# Substitutions in a minibinder against a Planctomycetota protein domain

A tyrosine on one of the target's strands offers a binder two kinds of grip: an aromatic ring to lean against and a hydroxyl for hydrogen bonding. It belongs to a gamma-butyrobetaine hydroxylase-like N-terminal domain-containing protein from Planctomycetota, which was paired here with a helical, 78-residue minibinder. All structures and outcomes below came from prediction, not measurement, and real binding may differ.

Target sequence: MSASPIDIRALRDESRFEFVWPGGETTTLPFRFLRGRCPCANCVSENTGERLVGPEDVPADIAPVSLDTAGNYALKIGWSDNHDTGLFTWTYLKQLAHEHSQNQ

Starting binder: NMLVRTFEEMLEISQELADIVAEEGDERARRILIMMYETLIEMADEIIDMYKKMGDKREVQDTKALRFINRPLLKKLQ

Structure prediction before any mutation:
Amino acid sequence: MSASPIDIRALRDESRFEFVWPGGETTTLPFRFLRGRCPCANCVSENTGERLVGPEDVPADIAPVSLDTAGNYALKIGWSDNHDTGLFTWTYLKQLAHEHSQNQ
Amino acid sequence: NMLVRTFEEMLEISQELADIVAEEGDERARRILIMMYETLIEMADEIIDMYKKMGDKREVQDTKALRFINRPLLKKLQ
């Protein structure tokens, strides 16, 4: 069974993504939270693994401006702050969704 | 490039296996997944070096992001 989602929804009025996974489970990720977890080398130090840009550093009105798939393994997101190095694997998106849900 | 294509296919398979491990707790699947993440990290290092030599900055950036994602996943399984 493919790990990729069945559906990806950008709910711009609510500033969040919804992901529908195989088996019907849905998860949510706010735009700002996801942008602040970008795994690229500009956002995470490749030398130390320390996060350099987190959610508190991201504009409050951040929104996606482009969504593309990278092969069958990841979502590539371009952001309204002109950040376009956001490459998120499906497993990473699920991990982040669980982390977000636990921070209630 | 065969190395890059193989890396991408292994990324796909590792995510399917990660779902199985998370849902079923299969110990054999967990051990295989550890090996896959170890291999993916090694392949990423080689691919990054290759793209640096070619001057392909975007691919270097993308491959570093993929390496970053897989490192914590490996540690959680160990």
């Amino acid at each position: 069974m493919s790990a990729s989602p069945i559906d990806i929804r950008a709910l711009r009025d609510e500033s969040r993504f919804e992901f529908v996974w195989p088996g019907g489970e849905t998860t949510t990720l706010p735009f700002r939270f996801l942008r602040g977890r970008c795994p690229c080398a500009n956002c995470v130090s490749e030398n130390t693994g320390e996060r350099l840009v987190g959610p508190e550093d991201v504009p409050a009105d951040i929104a996606p401006v482009s969504l593309d798939t990278a092969g069958n393994y990841a979502l590539k997101i371009g952001w309204s702050d002109n950040h376009d190095t956001g490459l998120f694997t499906w497993t990473y998106l699920k991990q982040l969704a669980h982390e977000h849900s636990q921070n209630q | 490039n065969m190395l890059v294509r193989t890396f991408e296919e292994m990324l796909e398979i590792s995510q399917e296996l990660a779902d199985i491990v998370a849902e079923e707790g299969d110990e054999r699947a967990r051990r295989i997944l550890i090996m896959m993440y170890e291999t993916l990290i090694e392949m990423a290092d080689e691919i990054i070096d290759m793209y640096k030599k070619m001057g392909d900055k975007r691919e270097v950036q993308d491959t570093k992001a993929l390496r970053f994602i897989n490192r914590p996943l490996l540690k959680k399984l160990q």

That tyrosine, the target's Tyr73, met Glu8 and Leu11 of the binder's first helix and Leu66 of its third. The first helix also reached the target's Trp90, Thr91 and Lys94, while the third ran along the target loop spanning Pro39 to Glu46. Each mutant was compared with the parent, meaning the best design up to that point. Substitutions always refer to the binder.

## A65I

A65I left predicted binding essentially unchanged. In the binder's third helix, Ala65 had rested against the target's Pro39, and the larger isoleucine reached Cys40 and Leu87 too. However, the binder's Gln61 and Lys64 lost their contacts with the target's Ala41, so the gains and losses may have cancelled. The parent kept its alanine.

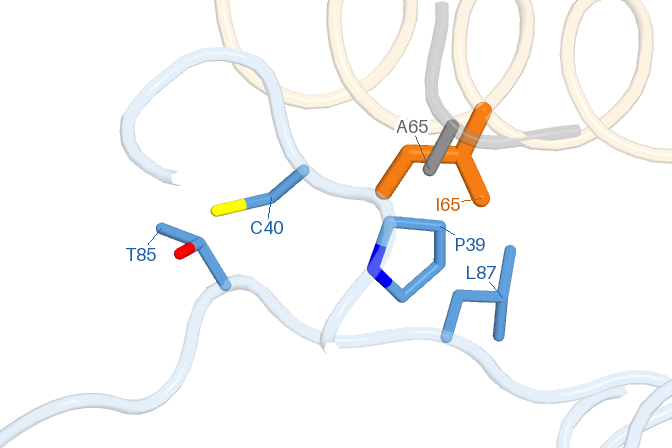
A65I beside the target's Pro39, Cys40, Thr85 and Leu87, with the old side chain in gray, the new one in orange and target residues in blue. Only one of the repeated predictions is pictured each time, with dashes for its possible hydrogen bonds; some don't hold up in repeat predictions, and the text doesn't count them.

## K76Q

K76Q was predicted to be harmless, though not helpful enough to keep. Near the end of the third helix, the binder's Lys76 had only grazed the target's Gln95 and Glu99. Glutamine settled against Gln95, but this peripheral contact apparently mattered little.

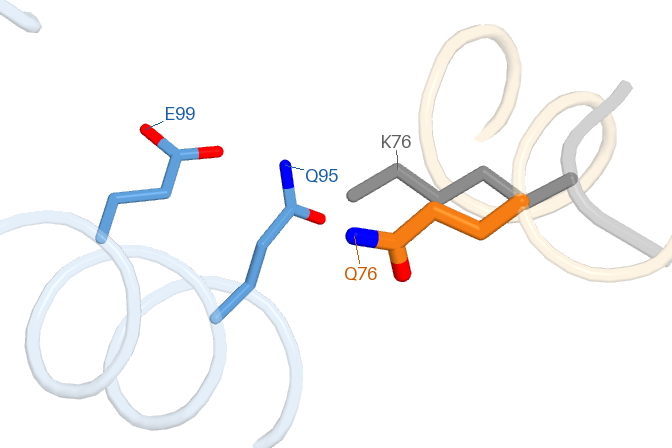
K76Q with the target's Gln95 and Glu99.

## E12R

With E12R, predicted binding stayed about the same, and the parent stood. Glutamate and arginine at this first-helix position both lay against the target's Asn72. Since that partner is neutral, the contact probably depended little on charge.

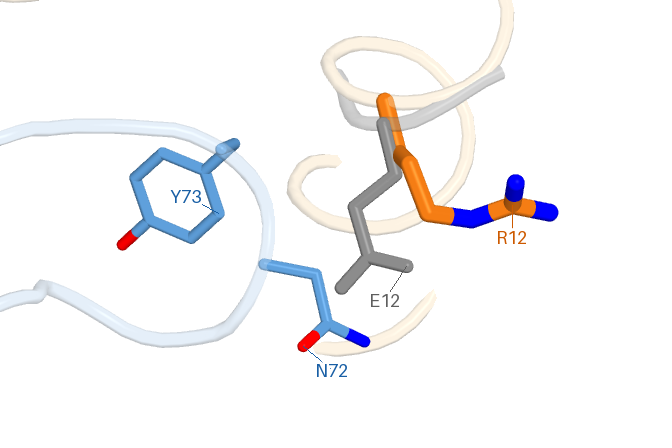
E12R near the target's Asn72 and Tyr73.

## E16Y + F68Y

E16Y + F68Y made no real difference to predicted binding and was not adopted. In the first helix, Tyr16 kept the glutamate's contact with the target's Met1 but not with Ser2. In the third, Tyr68 covered the target's Pro39 and Val44 as phenylalanine had, with no new hydrogen bond from its hydroxyl. The binder's Arg67 lost its salt bridge to the target's Glu46.

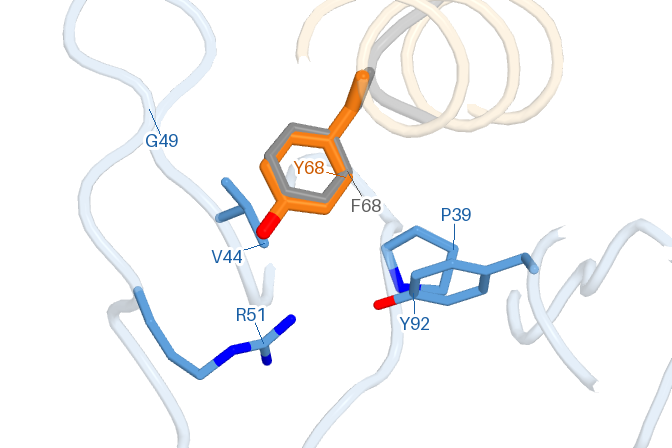
F68Y among the target's Pro39, Val44, Gly49, Arg51 and Tyr92.

## R58W + A65R

The R58W + A65R mutant was predicted to bind far worse. Tryptophan gave up Arg58's salt bridge to the target's Asp84 and only brushed Thr85. Arg65 extended beyond the target's Pro39 to Cys40, Thr85 and Leu87, hydrogen bonding to the Thr85 backbone, while the binder's Gln61 and Lys64 lost hold of the target's Ala41. A charged group may sit poorly on this largely nonpolar patch, but either substitution could have been responsible.

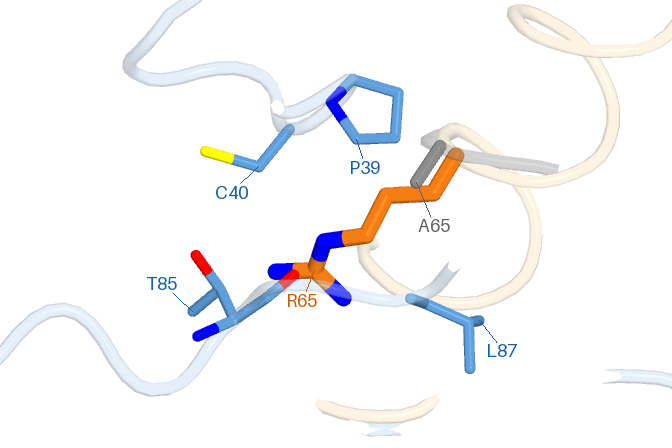
A65R with the target's Pro39, Cys40, Thr85 and Leu87.

## Q15I + A65Q

Predicted binding was sharply reduced by Q15I + A65Q. From the first helix, Gln15 had hydrogen bonded to the backbone of the target's Tyr73, Trp90 and Thr91, and to the Thr91 side chain. Isoleucine touched Ala3, Tyr73 and Trp90 but could make none of those bonds. Gln65 gained hydrogen bonds to the target backbone at Thr85 and Leu87, while the binder's Asp62 lost its salt bridge to the target's Lys76. Losing the polar network at position 15 is a plausible cause, though the pair does not isolate it.

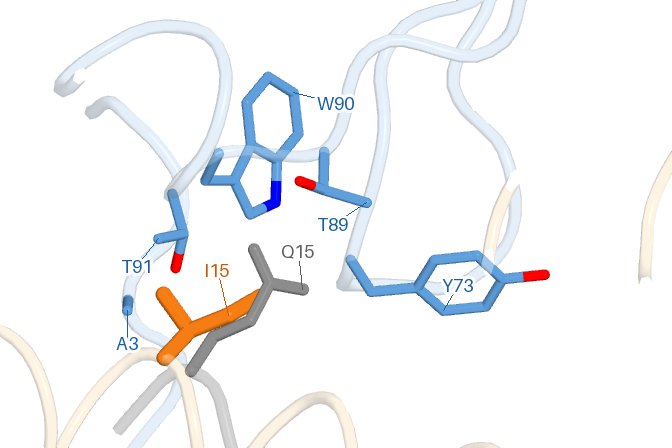
Q15I among the target's Ala3, Tyr73, Thr89, Trp90 and Thr91.

## R58D

R58D improved predicted binding and became the new parent. Arg58, in the third helix, had formed a salt bridge with the target's Asp84 but also sat close to the target's positively charged Lys76. Aspartate made no lasting contact with the target. Relieving that repulsion may have been worth more than the salt bridge, a reminder to judge a charge by all of its neighbours.

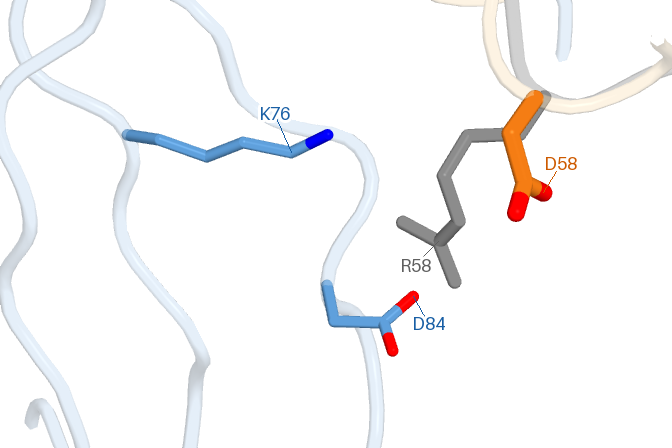
R58D with the target's Lys76 and Asp84.

## Q61D

The Q61D mutant was predicted to bind worse than the new parent. Gln61 had leaned on the target's Thr85 from the third helix, but the shorter aspartate hardly reached it, and the binder's Lys64 slipped off the target's Ala41. The added negative charge may have been unwelcome, since Thr85 directly follows the target's acidic Asp84.

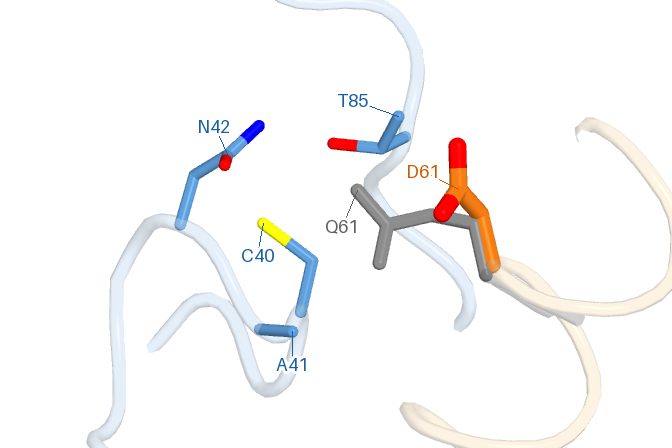
Q61D near the target's Cys40, Ala41, Asn42 and Thr85.

## Q15N + R28E

Q15N + R28E was predicted to be helpful, and both substitutions were carried forward. Asparagine kept glutamine's hydrogen bonds to the target's Tyr73 and Thr91, and still touched Trp90 without bonding to its backbone. The binder's Ala18 now met the target's Thr91, and its Ala65 met Cys40, suggesting that the shorter amide allowed a closer fit. Position 28, in the second helix, made no stable target contact before or after, but a contribution from its charge reversal cannot be excluded.

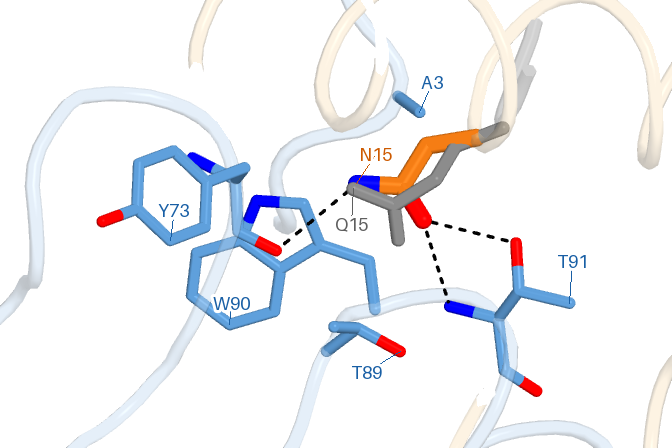
Q15N among the target's Ala3, Tyr73, Thr89, Trp90 and Thr91.

## F68K

F68K reduced predicted binding. Lysine preserved phenylalanine's contacts with the target's Pro39 and Val44 and added a salt bridge to Glu46. Meanwhile, the binder's Lys64 lost its own bridge to Glu46 and its contact with Ala41. With the binder's Arg67 also nearby, the new lysine seems to have competed for an acid that already had partners.

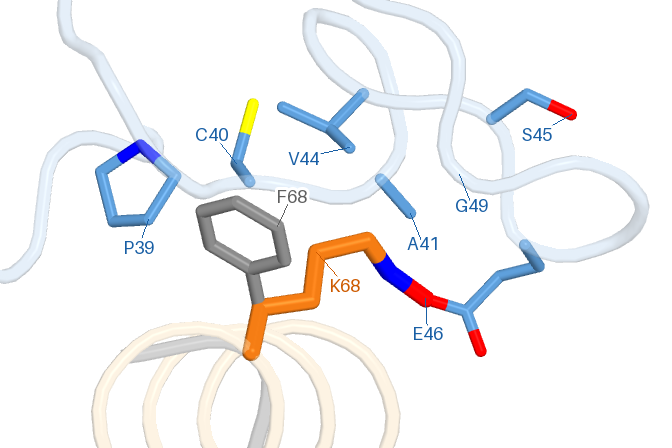
F68K along the target loop, including Pro39, Ala41, Val44 and Glu46.

## N15E + L73F

N15E + L73F was predicted to be very harmful. Glu15 hydrogen bonded to the target's Trp90 and Thr91 but lost asparagine's bond to the Tyr73 backbone, and the binder's Ala18 left Thr91. Unlike an amide, a carboxylate cannot donate a hydrogen bond, which may matter here. In the third helix, Phe73 added the target's Tyr92 to leucine's contacts with Thr91 and Gln95. The charge, the bulkier ring or both could have caused the drop.

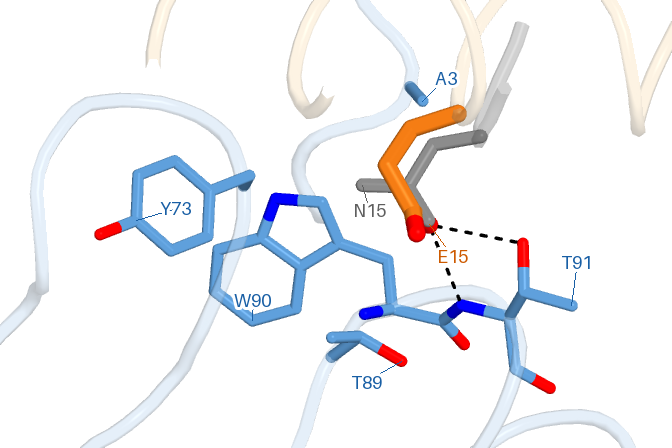
N15E with the target's Ala3, Tyr73, Thr89, Trp90 and Thr91.

## D62S

The D62S mutant was predicted to bind worse. Asp62, in the third helix, had formed a salt bridge with the target's Lys76 while resting against Leu87. Serine lost the bridge and only skimmed Leu87. As with R58D, the result suggests that the surface around the target's Lys76 prefers an acidic partner.

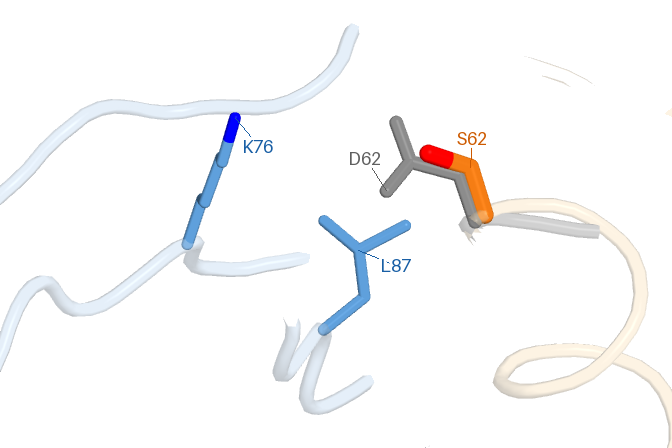
D62S beside the target's Lys76 and Leu87.

## F68N

Predicted binding improved with F68N, which joined the parent. Asparagine stayed against the target's Pro39 and Val44 and, unlike phenylalanine, hydrogen bonded to the backbone of both. The binder's Arg71 also gained a hydrogen bond to the target's Glu46 backbone, although the binder's Ile69 and Leu73 lost contact with Thr89 and Gln95, respectively. Nonpolar residues still have polar backbones, and a small amide apparently served this loop better than a ring or a lysine.

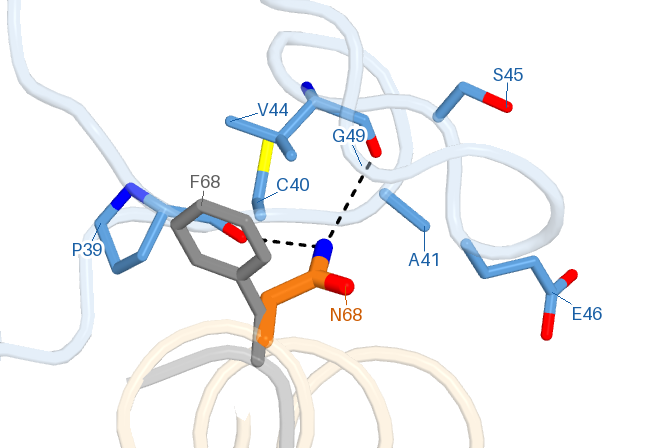
F68N along the target loop, including Pro39, Val44, Ser45 and Glu46.

## Q61S

Q61S left predicted binding about where it was and was not kept. In this parent, Gln61 hydrogen bonded to the target's Ala41 backbone and touched Thr85, whereas serine retained only a faint contact with Thr85. Those interactions seemed dispensable, which points to charge more than lost reach as the trouble with Q61D.

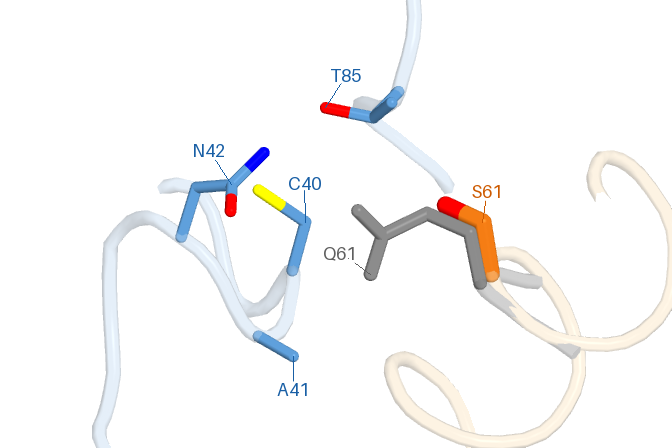
Q61S near the target's Cys40, Ala41, Asn42 and Thr85.

## Y37D

Y37D greatly reduced predicted binding. Tyr37, in the second helix, had made only a glancing contact with the target's Thr91, and aspartate made none, which hardly explains so large an effect. However, the binder's Ala18 and Leu73 both lost Thr91 as well, and a new salt bridge from the binder's Lys76 to the target's Glu99 did not compensate. The tyrosine may have braced the helices that carry the interface.

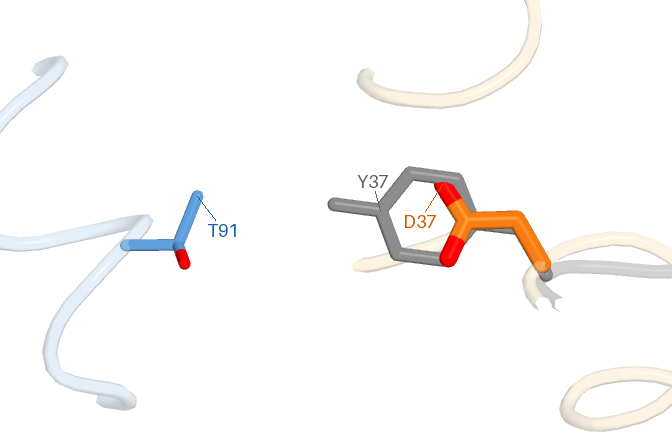
Y37D with the target's Thr91.

## Q61N

Q61N was predicted to be harmless, and the parent stayed as it was. Asparagine kept glutamine's contact with the target's Thr85 but dropped the hydrogen bond to Ala41. It is about the size of aspartate and uncharged, so its tolerance again suggests that this position objected to the negative charge.

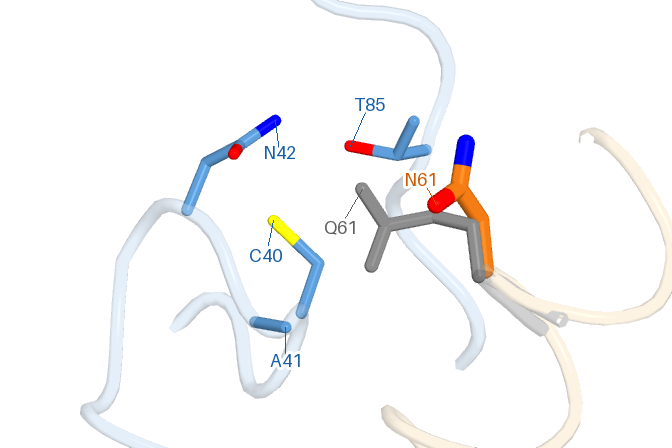
Q61N beside the target's Cys40, Ala41, Asn42 and Thr85.

## L73V

The L73V mutant was predicted to bind much worse. The binder's Leu73 had rested on the target's Thr91, but the shorter valine missed it and only grazed Gln95. The first helix was affected too, with Ala18 leaving the target's Thr91 and Glu16 leaving Met1 and Ser2. Leucine's reach may have helped seat both helices, and valine's branching next to the backbone also suits a helix less well.

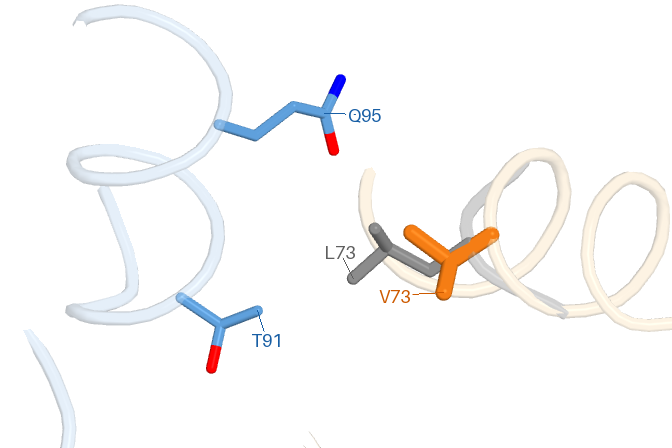
L73V with the target's Thr91 and Gln95.

## E16K + N68F

E16K + N68F reduced predicted binding. Lys16 made only weak contact with the target's first residues, where glutamate had lain against Met1 and Ser2. Phe68 still covered the target's Pro39 and Val44 but could not make asparagine's backbone hydrogen bonds, and the binder's Arg71 lost its bond to Glu46. Undoing the helpful F68N could account for the decline, leaving the effect of E16K uncertain.

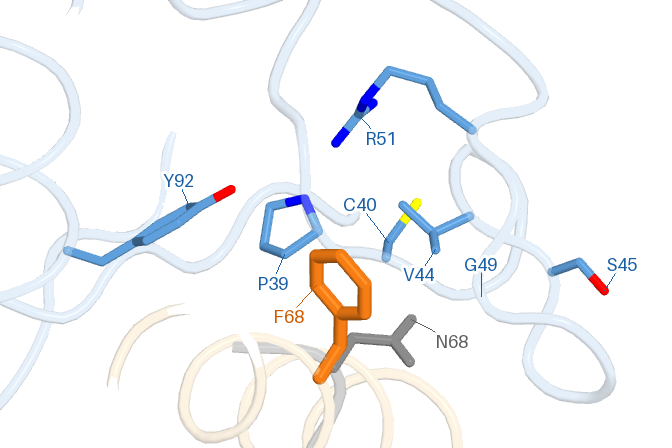
N68F among target residues including Pro39, Val44, Arg51 and Tyr92.

## The final design

The best design carried Q15N + R28E + R58D + F68N. It was predicted to bind far better than the starting binder, with a confidently modelled interface.

Final binder: NMLVRTFEEMLEISNELADIVAEEGDEEARRILIMMYETLIEMADEIIDMYKKMGDKDEVQDTKALRNINRPLLKKLQ

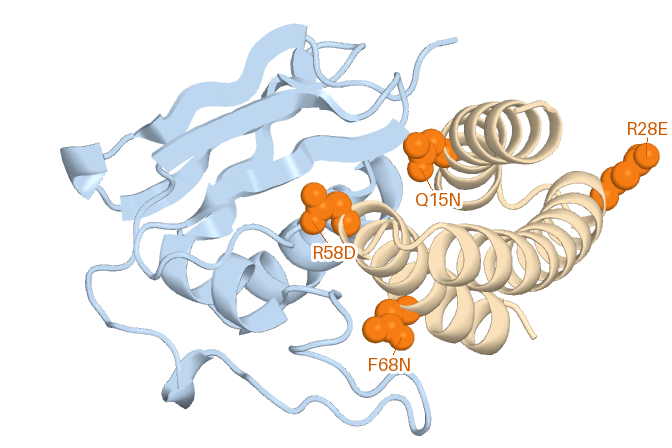
The whole final complex, with the target in pale blue, the binder in pale orange and the side chains that differ from the start as orange spheres.

## What this target wants

The predictions favor small, neutral amides where the target exposes its backbone. The binder's Asn68 bonded to the target's Pro39 and Val44, and its Asn15 to Tyr73 and Thr91, although Asn15 arrived together with Glu28. Mutants with isoleucine or glutamate at position 15 fared badly, each alongside another substitution.

Around the target's Thr91, the predictions favor keeping the binder's Leu73 and Tyr37, with Ala18 close by. Binder Glu8, Leu11 and Leu66 against the target's Tyr73, Ile69 against Pro39 and Tyr92, and Asp19 opposite Lys94 also carried the modelled interface, but were never varied.

Near the target's Lys76, the predictions favor aspartate at binder positions 58 and 62. They argue against an acid at 61, where neutral polar side chains were interchangeable, and against lysine at 68, since Lys64 and Arg67 already paired with the target's Glu46. Alanine was sufficient at 65, where isoleucine added nothing and long polar side chains appeared only in poorly performing pairs. Binder positions 12 and 76 tolerated the substitutions tried.